# Minibinder design against cytidine deaminase

The target is cytidine deaminase from Ascomycota.

Target sequence: MASLTAEEIELLASKANAAKEAAYCPYSKFRVGAALLTQSGEFFTGANVENASYPVGTCAERVAFGTAVVAGHRRFKAIAVATDIKPPASPCGMCRQFMSEFTTRSFPVYMYDKEMNCSIISMGELLPNSFGPEDFEH

Starting binder: GRSFIDELMDEIMRRFGYEIDYYYYDELRDLFEDFYRNYPRYSFEDLADELVRFLKRIYGPDYGYHEYAMARFMAYVFLEFLDDWLRRR

All structures and mutation effects described here come from computation, with no experimental measurement.

## Step 1: R15K/H66I

R15K/H66I is predicted to diminish binding relative to the starting design, which remains the parent. In helix 4, H66 hydrogen-bonds to target Y54 and rests against both it and target C92, whereas isoleucine keeps only the C92 contact. In helix 1, K15 trades a backbone hydrogen bond with target Y54 for a bond to the backbone of target A52. A looser hold on Y54 may explain the decline.

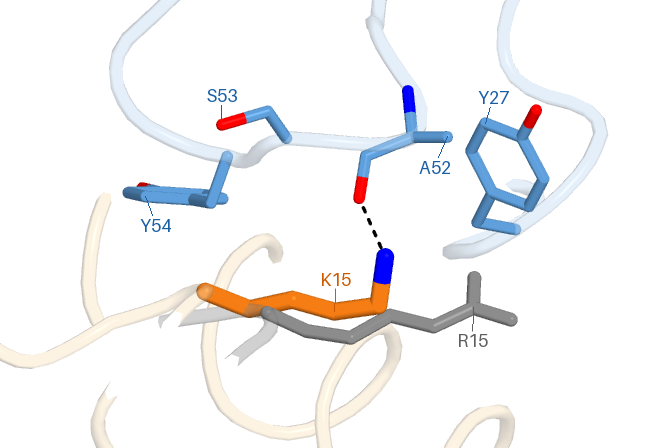
R15K near target Y27, A52, S53 and Y54, with the old side chain in gray, the new one in orange and target residues in blue. These views use one predicted model apiece and draw its polar contacts as dashes; only those that persist from model to model count as bonds in the text.

## Step 2: R15L/G64Y/F73V

The predicted effect of R15L/G64Y/F73V is strongly negative. No reliable binding pose emerges, so any explanation is tentative. Valine may be too small to replace the F73 ring against target Y27, N51, A52 and Y54, and tyrosine may crowd the loop where G64 grazes target S90 and P91.

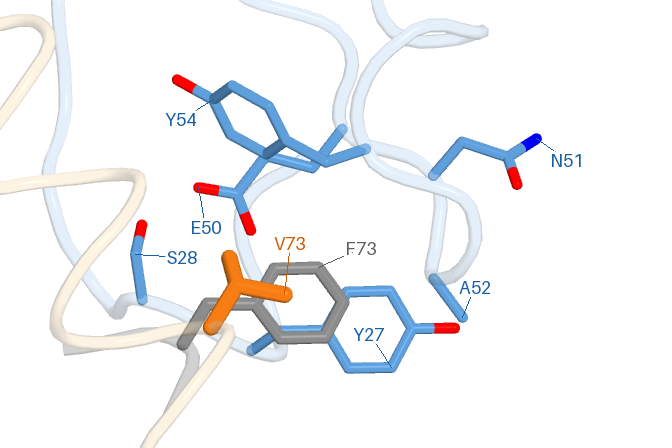
F73V with target Y27, N51, A52 and Y54.

## Step 3: A48L/H66R/F73Y

A48L/H66R/F73Y is predicted to boost binding greatly, and this design becomes the parent. The longer R66 keeps the contacts with target Y54 and C92, reaches target C59 and M94, and hydrogen-bonds to the Y54 backbone, despite the nearby positive charge of target R62. Y73 still lies against target Y27, A52 and Y54, and its hydroxyl adds a bond to the A52 backbone. In the binder's loop, P61 and D62 gain backbone hydrogen bonds to target R96 and G93, respectively.

L48, in helix 3, makes no lasting target contact. The two helix 4 mutations are thus the likelier contributors, though this step does not separate the three.

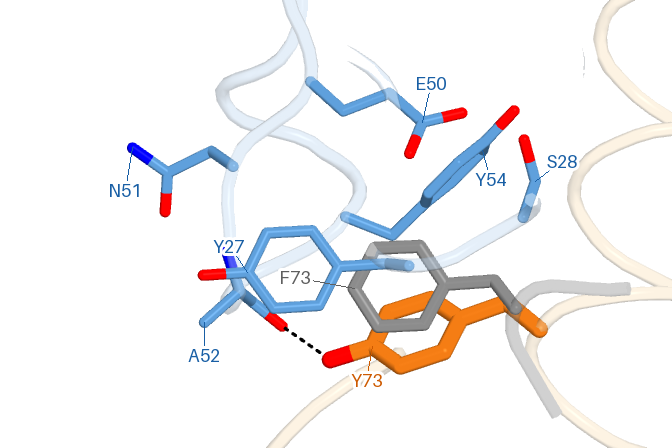
F73Y with target Y27, N51, A52 and Y54.

## Step 4: Y63M/A69R/Y76S

With Y63M/A69R/Y76S, predicted binding diminishes sharply. R69 keeps alanine's contact with target F30 and adds a salt bridge to target E50, but S76 gives up tyrosine's packing against target S28 and K29. Loop position 63 has only glancing contact before and after. Binder R66 and R72 also lose hydrogen bonds to the target backbone, and the new salt bridge apparently cannot offset the combined changes.

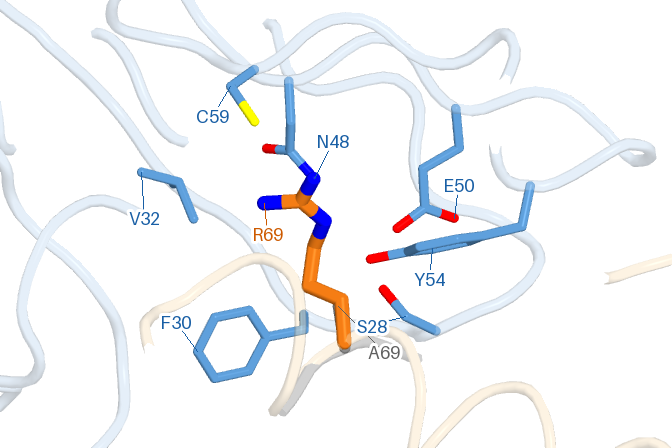
A69R with target S28, F30, N48 and E50.

## Step 5: P61D/R66H/Y73F

P61D/R66H/Y73F has a negative predicted effect. D61 preserves the loop's backbone hydrogen bond to target R96. H66, however, no longer reaches target M94 or bonds to the backbone of target Y54, and F73 lacks the hydroxyl that bonds to target A52. These two reversions are the more plausible cause.

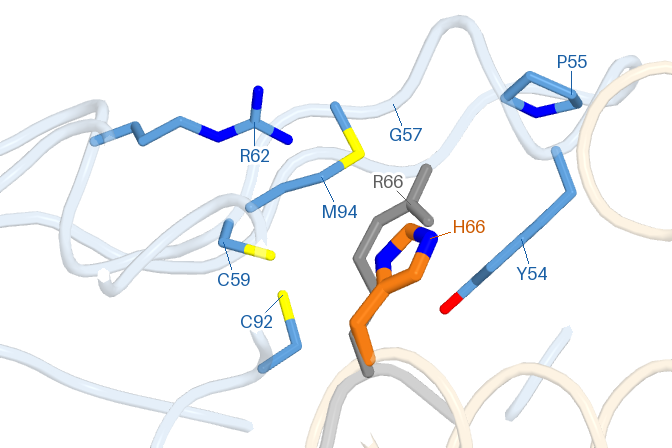
R66H with target Y54, C59, C92 and M94.

## Step 6: R66H/Y73F/Y76R

R66H/Y73F/Y76R is predicted to diminish binding substantially. The reversions again remove the contact with target M94 and the side-chain bonds to the target backbone. R76, in helix 4, gains a hydrogen bond to the backbone of target Y27 but places a positive charge beside target K29, which may add a penalty.

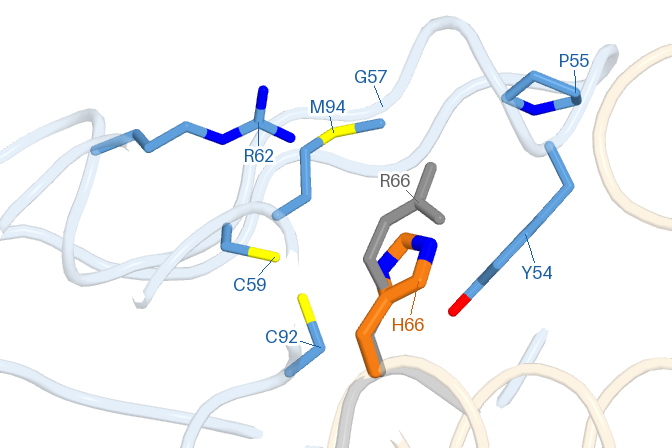
R66H beside target Y54, R62, C92 and M94.

## Step 7: I58H/R66H/Y73F

For I58H/R66H/Y73F, the predicted effect is strongly negative. H66 hydrogen-bonds to target Y54 but falls short of target M94, and F73 cannot bond to target A52 as tyrosine does. Position 58, in helix 3, has no persistent target contact with either side chain, so the contacts leave its role unexplained.

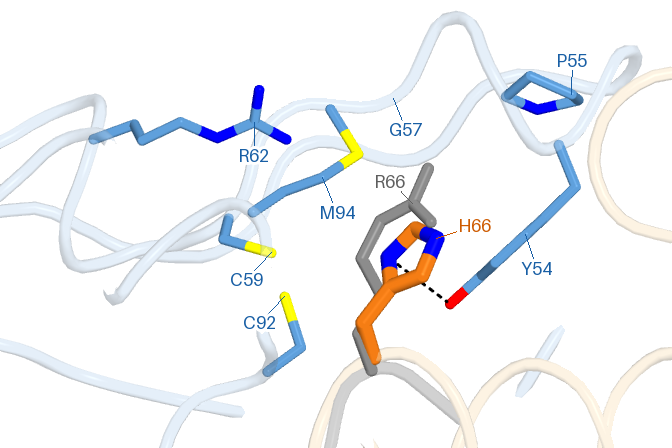
R66H among target Y54, P55, C59 and M94.

## Step 8: R66H/Y73F

R66H/Y73F on its own is predicted to diminish binding. Position 66 loses target M94 and its bond to the backbone of target Y54, position 73 loses its bond to target A52, and R72 loses its bond to target K29. Since L48 is still present, this supports a contribution from the R66 and Y73 pair, without dividing the credit between them. The larger drops in steps 6 and 7 suggest that Y76R and I58H each carry an extra cost in this background.

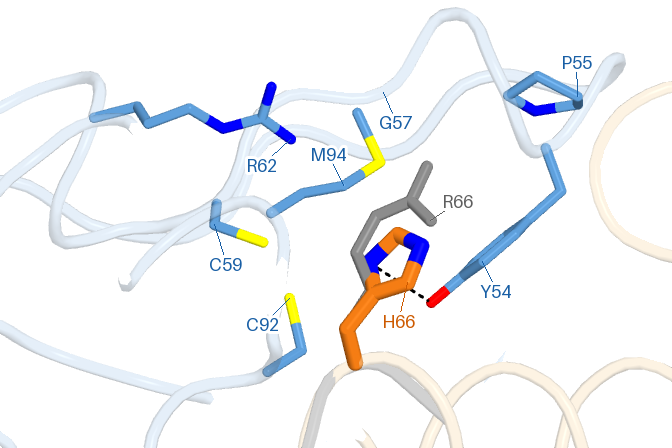
R66H surrounded by target Y54, C59, R62, C92 and M94.

## Step 9: E19F/Y76R

The predicted effect of E19F/Y76R is negative. At loop position 19, phenylalanine lies against target Y54 and P55 just as glutamate does, with no new partner. R76 again bonds to the backbone of target Y27 while sitting close to target K29, and R66 and R72 each lose a bond to the target backbone. Charge repulsion is a possible cause, although E19F may share the responsibility.

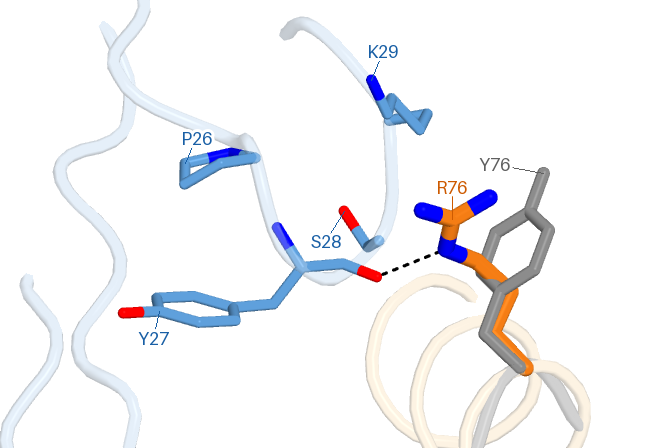
Y76R with target P26, Y27, S28 and K29.

## Step 10: R15E/A69G/R72K

Binding is predicted to diminish with R15E/A69G/R72K. In helix 4, R72 hydrogen-bonds to the backbones of target S28 and K29 and leans on target F30. Lysine, lacking the broad guanidinium group, retains only packing against S28. G69 also loses most of alanine's contact with F30. E15 keeps the backbone bond with target Y54, so the weakened grip on the target's S28–F30 loop is the likelier explanation.

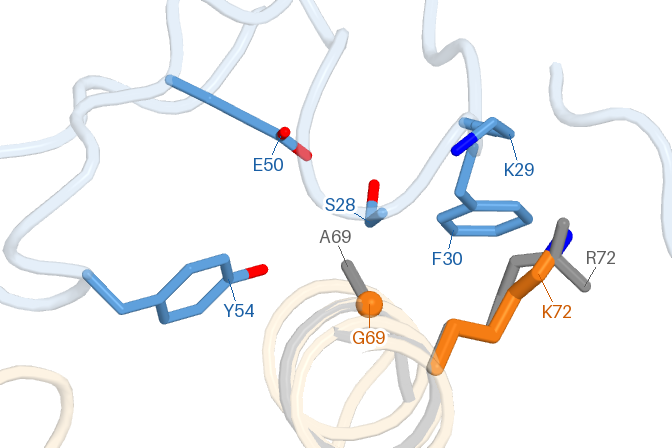
R72K and A69G with target S28, K29, F30 and Y54.

## Step 11: R15I/R66E/Y68V

R15I/R66E/Y68V has a large negative predicted effect. I15 retains the backbone bond with target Y54, and V68, in helix 4, still meets target F30 and I85. The clearest change is at E66, which touches target C95 but loses the packing against target Y54 and M94 and brings a negative charge near target E61. That combination probably suits the site poorly.

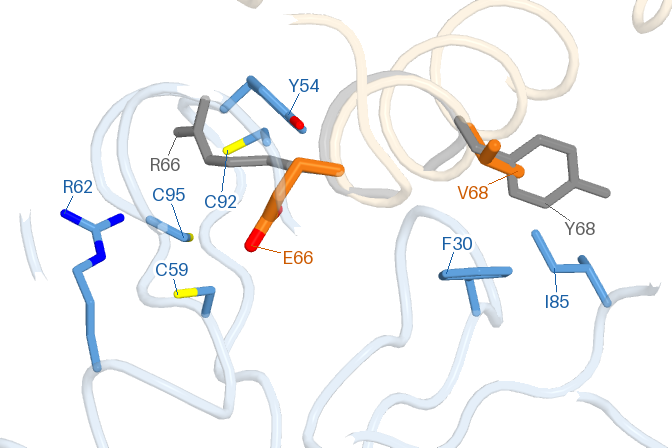
R66E and Y68V with target F30, Y54, I85, C92 and C95.

## Step 12: S3D/Y73F/Y76R

S3D/Y73F/Y76R is predicted to diminish binding. Position 3, in the binder's N-terminal loop, has no regular target partner. F73 loses the hydrogen bond to target A52, and R76 once more approaches the like charge of target K29. Either could account for the decline, which occurs even with R66 retained.

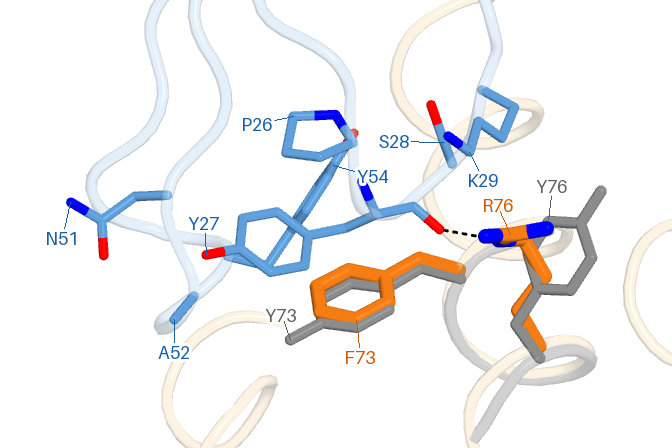
Y73F and Y76R with target Y27, S28, K29, A52 and Y54.

## Step 13: R15T/E19Y/R72D

Predicted binding diminishes steeply with R15T/E19Y/R72D. The binder cannot be placed with confidence, leaving its new contacts unknown. A short, acidic aspartate side chain cannot donate the hydrogen bonds that R72 makes to the backbones of target S28 and K29. This is a plausible cause, but the other two mutations also alter positions that contact target Y54.

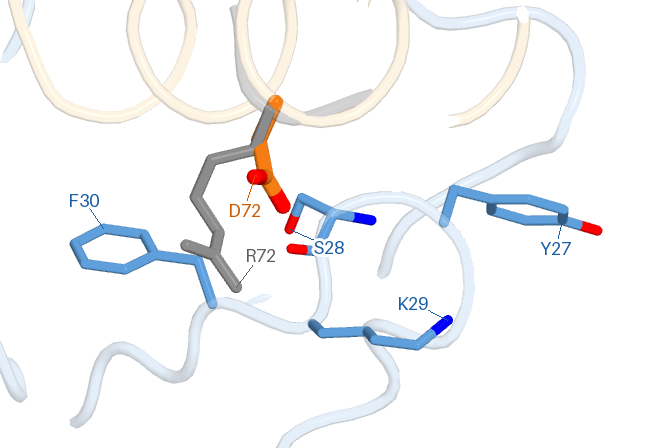
R72D laid onto the parent's pose, with target Y27, S28, K29 and F30.

## Step 14: P61W/E67W

P61W/E67W gives a negative predicted effect. W61 keeps the backbone bond to target R96 and adds contact with target L127, while W67, in helix 4, only skims target C92, as glutamate does. Elsewhere, R66 loses target M94 and E19 loses target Y54. The bulky rings may shift the binder enough to outweigh the added contact.

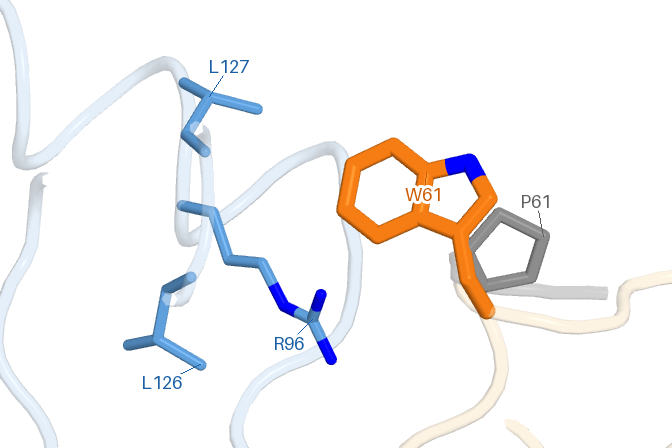
P61W with target R96, L126 and L127.

## Step 15: D62P/R66N

D62P/R66N is predicted to diminish binding greatly. P62 rests against target R96 but loses the backbone hydrogen bond with target G93, consistent with proline's lack of an amide hydrogen. Neighboring P61 also loses its bond to target R96. The short N66 hydrogen-bonds to target Y54 but cannot reach target C59 or M94. Both mutations probably contribute.

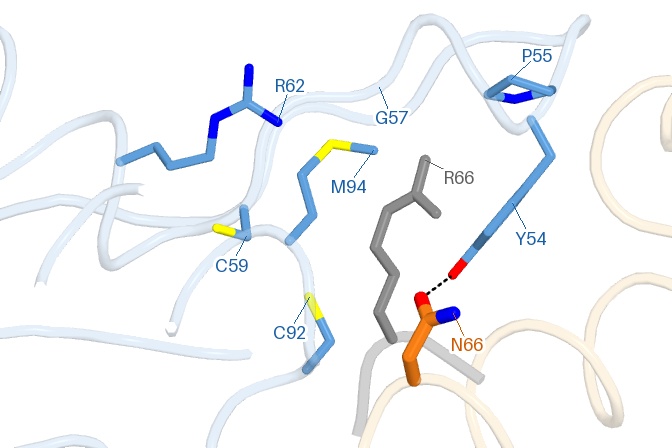
R66N with target Y54, C59, C92 and M94.

## Step 16: M70W/Y73L/Y76Q

For M70W/Y73L/Y76Q, the predicted effect is strongly negative. All three mutations lie in helix 4, and no dependable pose is found. Tryptophan may be too bulky where M70 meets target Y54, leucine removes the ring and hydroxyl that engage target Y27, A52 and Y54, and glutamine replaces the ring beside target S28 and K29. Their separate effects are unknown.

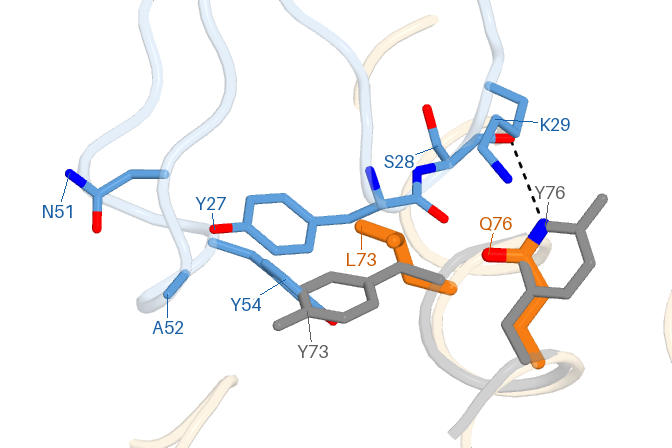
Y73L and Y76Q with target Y27, S28, K29, A52 and Y54.

## Step 17: Y22R/I58Q

Y22R/I58Q is predicted to boost binding, and both mutations pass into the new parent. Neither position 22 in helix 2 nor position 58 in helix 3 makes sustained target contact, before or after. The M70 backbone gains a hydrogen bond to target Y54, while the R66 side chain loses its bond to that residue's backbone. These contacts do not clearly explain the gain, which may be indirect.

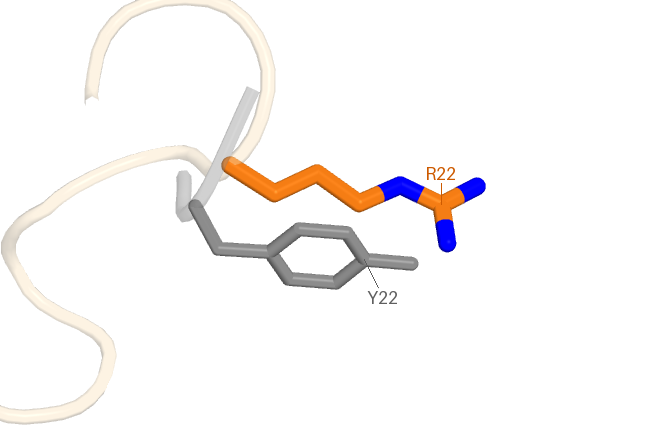
Y22R, with no target residue close enough to be drawn.

## Step 18: R66H/Y73F

On the new parent, R66H/Y73F has a strongly negative predicted effect. H66 loses target M94, and F73 loses both the packing and the hydrogen bond with target A52. Binder R15 picks up a bond to the A52 backbone, apparently without compensating. The result again supports keeping R66 and Y73 together.

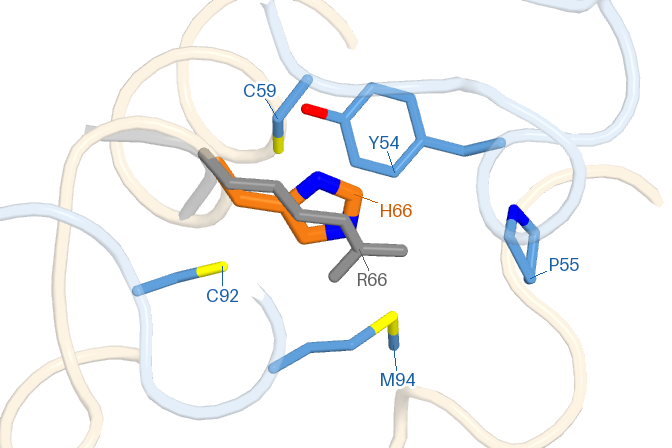
R66H with target Y54, P55, C59, C92 and M94.

## Final design

The best design comes from step 17 and carries Y22R/A48L/I58Q/H66R/F73Y. It is predicted to bind far better than the starting design, with a confidently modelled interface.

Final sequence: GRSFIDELMDEIMRRFGYEIDRYYYDELRDLFEDFYRNYPRYSFEDLLDELVRFLKRQYGPDYGYREYAMARYMAYVFLEFLDDWLRRR

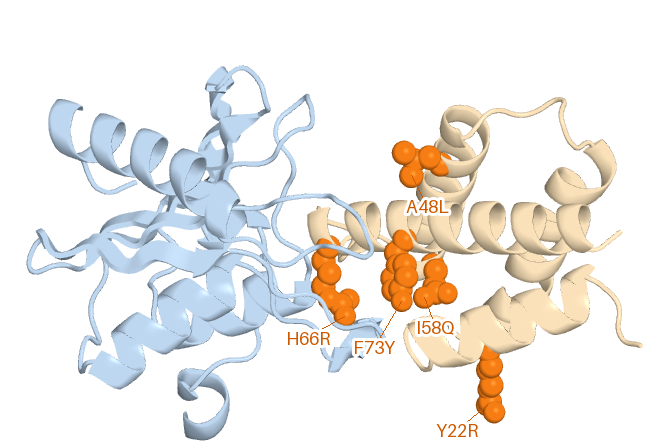
The final complex, with the target in pale blue, the binder in pale orange and side chains that differ from the start as orange spheres.

## What this target wants from a binder

The predictions favor an interface carried by binder helix 4, with arginine at 66 and tyrosine at 73 as the best-supported pair. The long arginine spans target Y54, C59, C92 and M94, while the tyrosine combines aromatic packing with a hydrogen bond to target A52. Along the target's S28–F30 loop, the favored binder residues are a small A69, a hydrogen-bond-donating R72 and an uncharged aromatic Y76, although each is changed only alongside other mutations.

Binder Y65, never mutated, packs broadly and hydrogen-bonds to target E61, and binder Y68 covers target F30 and I85. Binder R15, F16, E19 and M70 gather around target Y54. The binder's 61–63 loop holds target G93 and R96 through backbone hydrogen bonds, which appear worth preserving.

The predictions disfavor designs with shorter or acidic residues at binder positions 66 or 72, aliphatic residues at 73, a positive charge at 76, proline at 62, or added bulk at 61, 64, 67, 69 or 70, all on evidence from combined mutations. They favor keeping the existing packing and backbone bonds over adding a new contact at their expense.